# Side-chain substitutions at a nanobody interface with YbeY

Binding this site on the endoribonuclease YbeY from Spirochaetota poses a mixed chemical problem: exposed strands present backbone groups, carboxylates and nonpolar side chains close together, beside a helix bearing both charged and hydrophobic residues. A binder has to cover the nonpolar surface without stranding the polar groups.

Target sequence: MCNVEIMNQTSYQIRNIEKLIENVLNLLKYEEETEVSIVFSDNKMIQELNLKYRNKDYPTDVLSFPAEMDHFLGDIVISLEKAKEQGEDFKKEVEMLLVHGLLHLLGYDHETNEEDYEKMMSLQNELLEKKSEDITIQ

Starting nanobody (VHH): QVQLVESGGGLVQPGGSLRLSCVASGFTISGKNMNWFRQAPGKEREFVAGVIARIDFIYYADSVKGRFTVSRDDAKNTVYLQMNSLKPEDTGVYYCKRNSVKDGEGLWGQGTQVTVSS

In silico complex, binder last:
Amino acid sequence: MCNVEIMNQTSYQIRNIEKLIENVLNLLKYEEETEVSIVFSDNKMIQELNLKYRNKDYPTDVLSFPAEMDHFLGDIVISLEKAKEQGEDFKKEVEMLLVHGLLHLLGYDHETNEEDYEKMMSLQNELLEKKSEDITIQ
Amino acid sequence: QVQLVESGGGLVQPGGSLRLSCVASGFTISGKNMNWFRQAPGKEREFVAGVIARIDFIYYADSVKGRFTVSRDDAKNTVYLQMNSLKPEDTGVYYCKRNSVKDGEGLWGQGTQVTVSS
Repeated sequence: MCNVEIMNQTSYQIRNIEKLIENVLNLLKYEEETEVSIVFSDNKMIQELNLKYRNKDYPTDVLSFPAEMDHFLGDIVISLEKAKEQGEDFKKEVEMLLVHGLLHLLGYDHETNEEDYEKMMSLQNELLEKKSEDITIQ
Repeated sequence: QVQLVESGGGLVQPGGSLRLSCVASGFTISGKNMNWFRQAPGKEREFVAGVIARIDFIYYADSVKGRFTVSRDDAKNTVYLQMNSLKPEDTGVYYCKRNSVKDGEGLWGQGTQVTVSS
């Protein structure tokens, strides 16, 4: 079971996030009770975060902040503005960014070498293909 | 009983200051993301400020940046909004909000009225 706290700074309404996260965690065989924080932002907010914590002054699509404590995975920040700009399908792009961010919170790493990147991306694609829950955005 | 109660609103002249409090009961605010919103008469609620608690990040709407400051007192289970250099356009009902625990609305307080009038 995963408690999902949502901080939505945008005018979009997004539903079914908790069920998507639970479905993905079940596919990963994650059995502990936990919590995750999800923040939906615009480009300006995520750019401020990216500058403060990564020293990069541009809007990115997703940032993950692992909590490094029991029963709390951490925070996932997603720019819905960036997702809408870059994704061919807005809903599917947001789902991909949620799964990507979740994998980062779980300790998957794609920045150290090509093999780890390929493993993470392959797992991400498998999860997106196997999931049985979809979000809605309006 | 999980609830949020705002206080500290009132009537103030332009250029004045107010400090709003949001007291939480039934849960602890430590580690929780909290927001301030406001609603002027006849308008939609608008974002004022928010906190991503775990990374100590506070984000402000452009209209209040530099004039408003959010702080927390975990021992008192309270979030504060210090409002300085108040303007007539800051008039409205101010709400604190805990983020949604599910795909619904979060927990809202009942609000406190702020009126900035010359």

All structures and binding outcomes here were computational estimates, and none was measured. Residues were numbered sequentially along each chain, not by an antibody scheme. Substitutions always refer to the binder, and each design was compared with its parent, the best design up to that point.

## p.Arg54Asn/p.Ile58Thr/p.Val101Gly/p.Lys102Arg

In CDR2, binder Arg54 lay against target Phe72 and formed a salt bridge with target Asp75, while binder Ile58 made no lasting contact. In CDR3, Val101 grazed target Val4 and Glu5, and Lys102 grazed target Ile6 and Glu18.

Predicted affinity stood about level with that of the parent, which was retained. Binder Asn54 hydrogen-bonded to target Asp75 and the Phe65 backbone, and packed against Ala67 and Phe72. Binder Gly101 gained a backbone hydrogen bond with target Val4, but binder Asn35 lost its bond to target Gln9. Gains and losses may have cancelled.

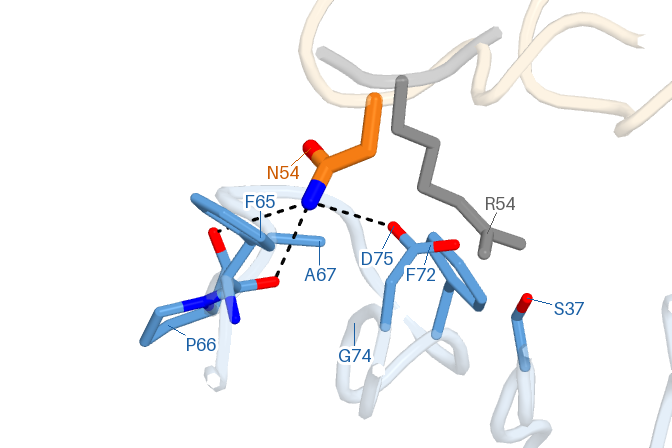
Binder p.Arg54Asn near target Phe65, Ala67, Phe72 and Asp75, with the old side chain gray, the new one orange and target residues blue. In every panel, a dashed line is a polar contact in that particular model; a bond that most other predictions lack is treated as absent in the text.

## p.Asn33Gly/p.Phe57Trp/p.Tyr59Glu/p.Lys102Arg

Binder Asn33, in CDR1, touched target Met7 and hydrogen-bonded to Ser37. In CDR2, Phe57 rested on the target helix at Met45, Glu48, Leu49, Lys52 and Tyr53, and Tyr59 covered target Met45 and Glu48. Binder Lys102 made only glancing contacts.

The computed verdict was a large loss, and no reliable pose emerged. Removing the amide at binder position 33, enlarging the ring at 57 or placing a carboxylate near target Glu48 could each have contributed.

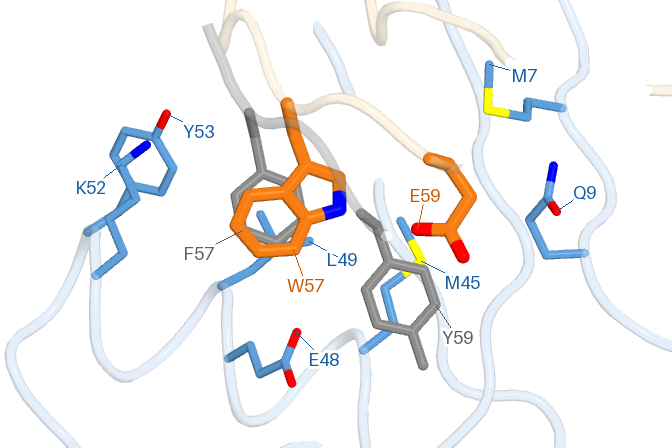
Binder p.Phe57Trp/p.Tyr59Glu with target Met45, Glu48, Leu49, Lys52 and Tyr53.

## p.Asn99Arg

Binder Asn99, in CDR3, packed against the target strand at Ile6 and Met7.

The variant was predicted to bind far more weakly than the parent, and could not be placed with confidence. As this was the only substitution, the long, charged arginine probably did not fit where a compact amide had approached the strand.

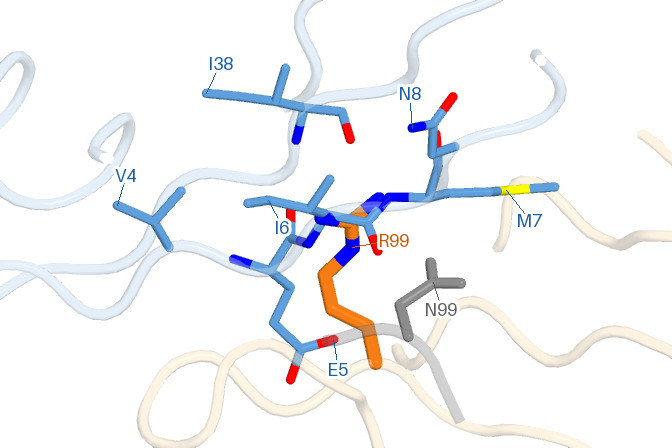
Binder p.Asn99Arg, laid onto the parent's pose, beside target Glu5, Ile6 and Met7.

## p.Asn35Gln/p.Tyr59Trp

Binder Asn35, in CDR1, hydrogen-bonded to target Gln9, and binder Tyr59 lay over target Met45 and Glu48.

Next to the parent, this variant bound better in the model, and both substitutions were carried forward. Binder Gln35 packed against target Met7. Binder Trp59 reached target Met7, Gln9 and Met45 and supplied a hydrogen bond to Gln9. The larger side chains plausibly covered more methionine surface while keeping that glutamine paired, although neither was tested alone.

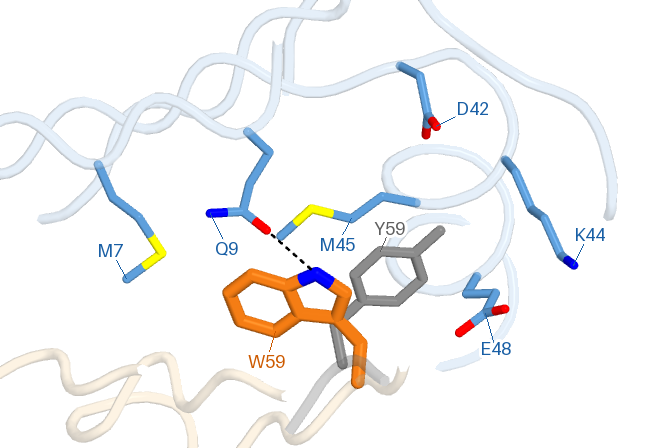
Binder p.Tyr59Trp with target Met7, Gln9, Met45 and Glu48.

## p.Asn33Glu/p.Arg54Leu/p.Asp56Glu/p.Phe57Pro

Binder Asn33 contacted target Met7 and Ser37, and binder Arg54 leaned on target Phe72. The backbone of binder Asp56 hydrogen-bonded to target Lys52, next to the helix contacts of binder Phe57.

The combination was predicted to be a severe setback and yielded no dependable complex. Proline removed the aromatic ring and may have distorted CDR2, while binder Glu33 would have brought negative charge near target Asp75. Their effects could not be separated from the rest.

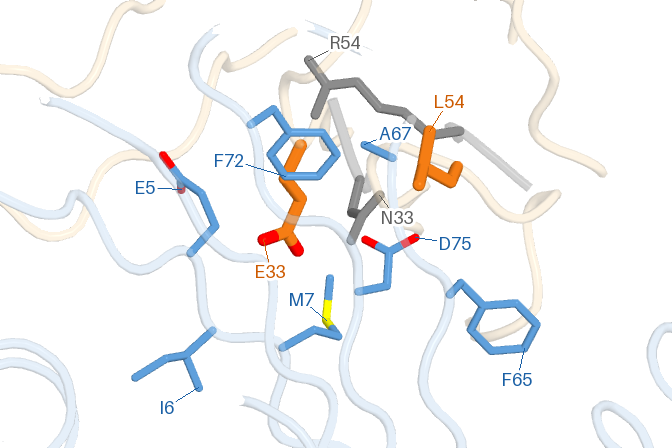
Binder p.Asn33Glu/p.Arg54Leu with target Glu5, Met7, Phe72 and Asp75.

## p.Gln35Tyr/p.Phe57Tyr

Binder Gln35 touched target Met7, and binder Phe57 sat against the target helix from Met45 to Tyr53.

The modelling pointed to a steep fall in affinity, with the binding geometry left unresolved. A rigid ring at binder position 35 may have crowded the interface, or the added hydroxyl at 57 may have been buried without a partner.

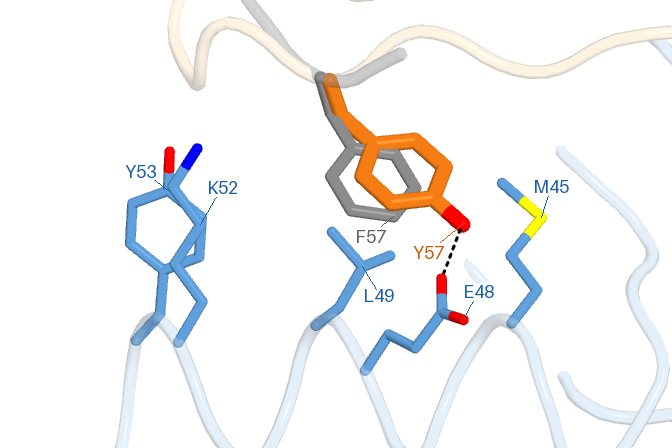
Binder p.Phe57Tyr against target Met45, Glu48, Leu49, Lys52 and Tyr53.

## p.Ser30Arg/p.Gly31His/p.Arg54Asn/p.Val101Pro

Binder Ser30 and Gly31, in CDR1, had no persistent contacts. Binder Arg54 rested on target Phe72, and binder Val101 brushed target Val4 and Glu18.

Predicted affinity rose above that of the parent, and all four substitutions were kept. Binder His31 hydrogen-bonded to target Glu35 and packed against Met69 and Phe72, while binder Lys32 gained salt bridges to target Glu5 and Glu35. Binder Asn54 again bonded to target Asp75 and the Phe65 backbone. Binder Pro101 met target Glu18, whereas Arg30 found no steady partner.

Histidine, both polar and aromatic, seemed well suited to a carboxylate beside nonpolar residues. No substitution was isolated, however, and Asn54 had already appeared in a neutral design.

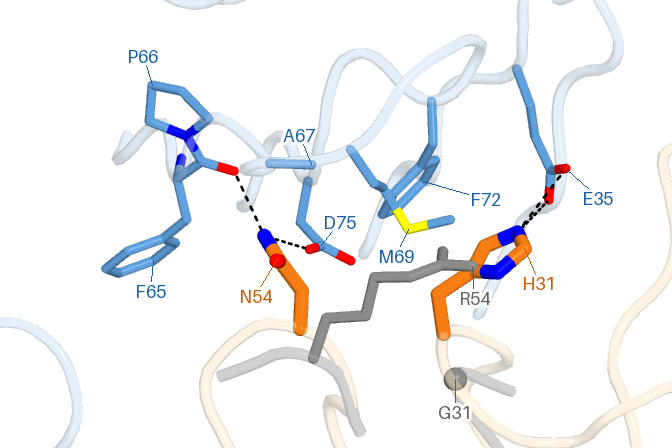
Binder p.Gly31His/p.Arg54Asn with target Glu35, Phe65, Met69, Phe72 and Asp75.

## p.Ser100Gly

Binder Ser100, in CDR3, formed a backbone-to-backbone hydrogen bond with target Ile6.

The computed verdict was a gain, and this design became the parent. Glycine preserved the bond. Binder Lys102 now packed against target Glu18, although binder Arg98 lost its salt bridge to target Glu5. The contacts did not clearly explain the gain; glycine's conformational freedom may have let the loop settle more comfortably along the strand.

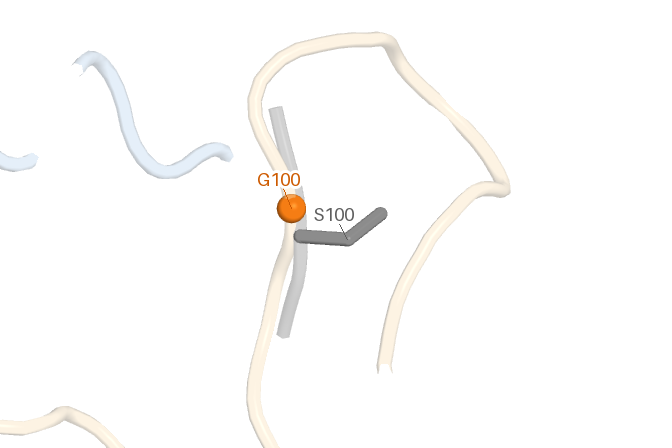
Binder p.Ser100Gly, with no target residue near enough to be drawn.

## p.Asn33Ser

Binder Asn33 packed against target Met7 and hydrogen-bonded to both Ser37 and Asp75.

The variant was expected to bind more weakly than the parent. Serine only skimmed target Glu5, Met7 and Ser37, and new packing of binder Ile52 against target Met45 and Leu49 did not compensate. The short hydroxyl side chain apparently could not reach the two partners that the amide had bridged.

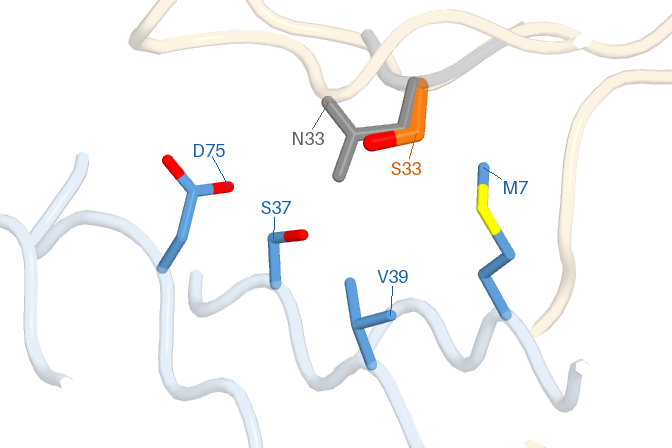
Binder p.Asn33Ser with target Met7, Ser37, Val39 and Asp75.

## p.Gly100Pro

Binder Gly100 paired its backbone with that of target Ile6.

Relative to the parent, modelled binding was worse. The hydrogen bond disappeared, and binder Asp103 lost its bonds to target Asn8 and the Ile14 backbone, although the salt bridge from binder Arg98 to target Glu5 returned. Proline lacks an amide hydrogen and restricts the backbone, either of which could have disrupted the pairing.

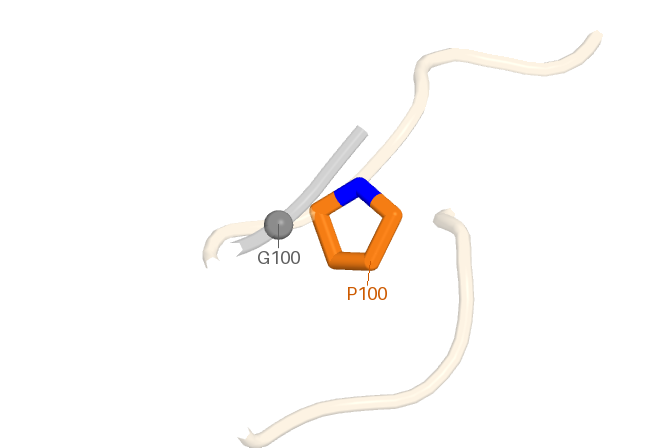
Binder p.Gly100Pro, with no target residue within drawing range.

## p.Arg30Tyr

Binder Arg30 made only a fleeting contact with target Met69.

The substitution was predicted to make little difference and was not adopted. Tyrosine did pack against target Met69, but this contact was probably too peripheral to matter.

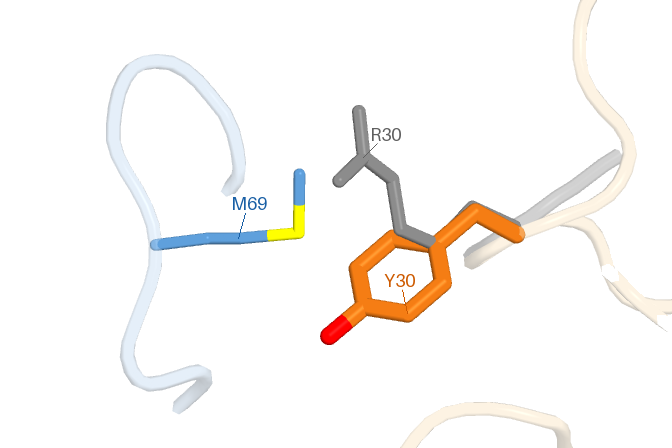
Binder p.Arg30Tyr beside target Met69.

## p.Lys32Asn/p.Ile52Leu/p.Asn54Tyr/p.Asn99Lys

Binder Lys32 formed salt bridges with target Glu5 and Glu35, and binder Ile52 packed against target Met7, Val39 and Asp75. Binder Asn54 bonded to target Phe65 and Asp75, while binder Asn99 lay along target Glu5, Ile6 and Met7.

The calculation indicated a large drop in affinity and gave no trustworthy pose. The design removed a charge that had paired with two carboxylates and enlarged a hydrogen-bonding residue. Lysine at binder position 99 also echoed the earlier arginine, but no single cause could be assigned.

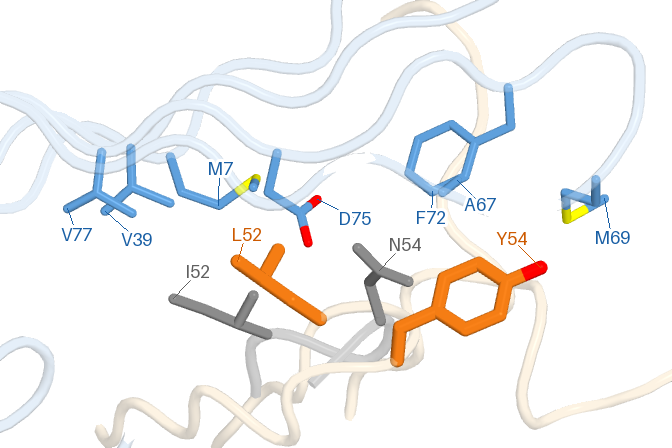
Binder p.Ile52Leu/p.Asn54Tyr with target Met7, Val39, Ala67, Phe72 and Asp75.

## p.Arg30Asp

Binder Arg30 lay at the margin of the interface, just brushing target Met69.

Predicted affinity remained about level with that of the parent, which was kept. Aspartate grazed the same methionine, and binder Arg98 regained its salt bridge to target Glu5. Tolerance of both charge reversal and an aromatic ring suggested that this position contributed little.

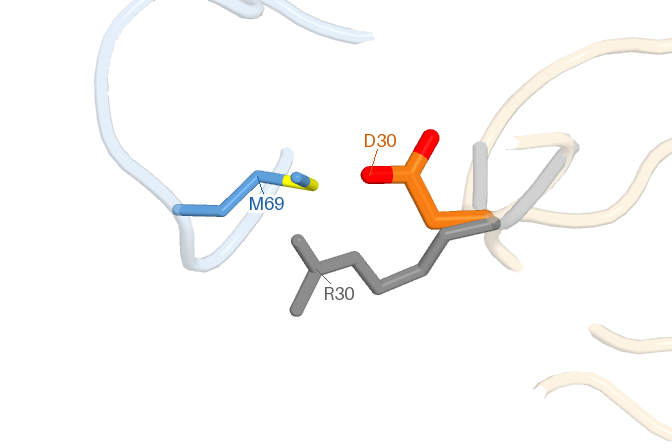
Binder p.Arg30Asp beside target Met69.

## p.Ile55Leu/p.Gly100Ala

Binder Ile55, in CDR2, packed against target Tyr53 and Phe65, and its backbone hydrogen-bonded to Tyr53. Binder Gly100 held the backbone bond to target Ile6.

The computed verdict was a large loss. Leucine kept the isoleucine's contacts, but alanine lost the bond to target Ile6. Binder Asp103 also left target Asn8, and binder Ile52 left target Asp75. The resemblance to the proline design implicated position 100, though serine had maintained the bond there and a contribution from leucine was not excluded.

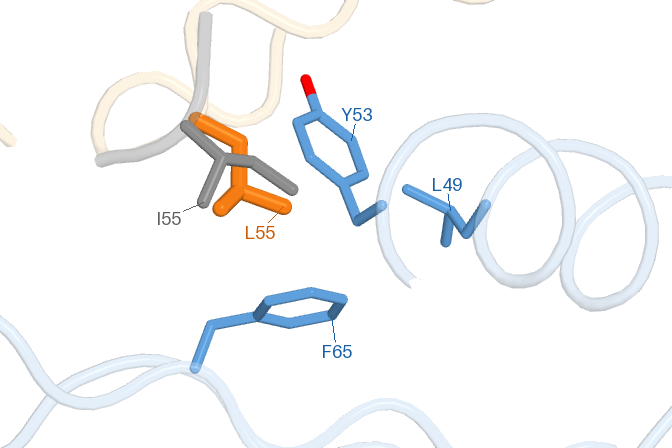
Binder p.Ile55Leu with target Leu49, Tyr53 and Phe65.

## p.Arg98Phe/p.Asp103Gly

In CDR3, binder Arg98 only grazed target Glu5, whereas Asp103 hydrogen-bonded to target Asn8 and the Ile14 backbone.

The variant was predicted to bind more weakly than the parent. Binder Phe98 found no stable contact, and Gly103 merely brushed target Asn3 and Glu18. Binder Gly100 lost its bond to target Ile6, and binder Lys102 left target Glu18. The aspartate may have anchored the whole loop, although it was not replaced alone.

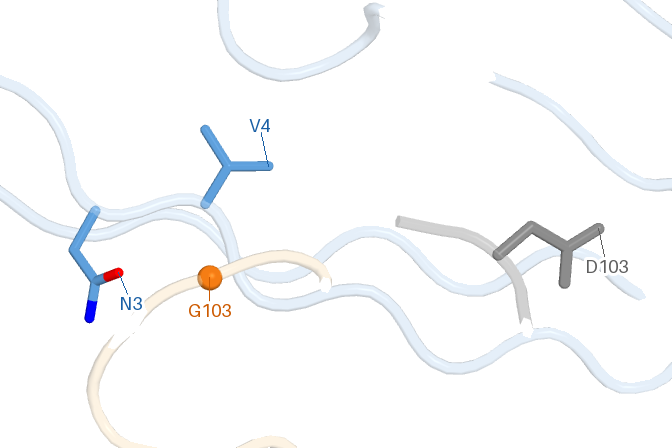
Binder p.Asp103Gly, with the parent laid onto the new pose, near target Asn3 and Val4.

## Best design and preferences of the site

The best design carried p.Ser30Arg/p.Gly31His/p.Asn35Gln/p.Arg54Asn/p.Tyr59Trp/p.Ser100Gly/p.Val101Pro. It was predicted to bind far better than the starting nanobody, with a confidently modelled interface.

Final sequence: QVQLVESGGGLVQPGGSLRLSCVASGFTIRHKNMQWFRQAPGKEREFVAGVIANIDFIWYADSVKGRFTVSRDDAKNTVYLQMNSLKPEDTGVYYCKRNGPKDGEGLWGQGTQVTVSS

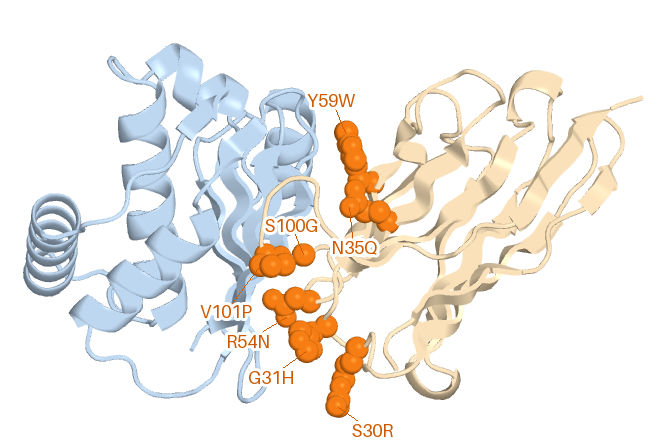
The final complex, with the target pale blue, the binder pale orange and side chains differing from the start as orange spheres.

Along the target strand around Ile6, the predictions favored compact CDR3 residues: Asn99, a Gly100 that maintained backbone pairing, and Asp103 bonded to target Asn8 and Ile14. Binder Asn33 bridged target Ser37 and Asp75 where serine fell short.

Preferences inferred from combined substitutions were less certain. They included binder His31 and Lys32 facing the target glutamates, Gln35 and Ile52 over target Met7, Asn54 near target Asp75, and nonpolar Ile55, Phe57 and Trp59 against the target helix. Binder position 30 accepted varied chemistry.

The predictions disfavored long basic side chains at binder position 99, shortening of Asn33, and substitutions that broke the backbone bond at 100. Every design that replaced Phe57 also fared badly in the models, though always alongside other changes.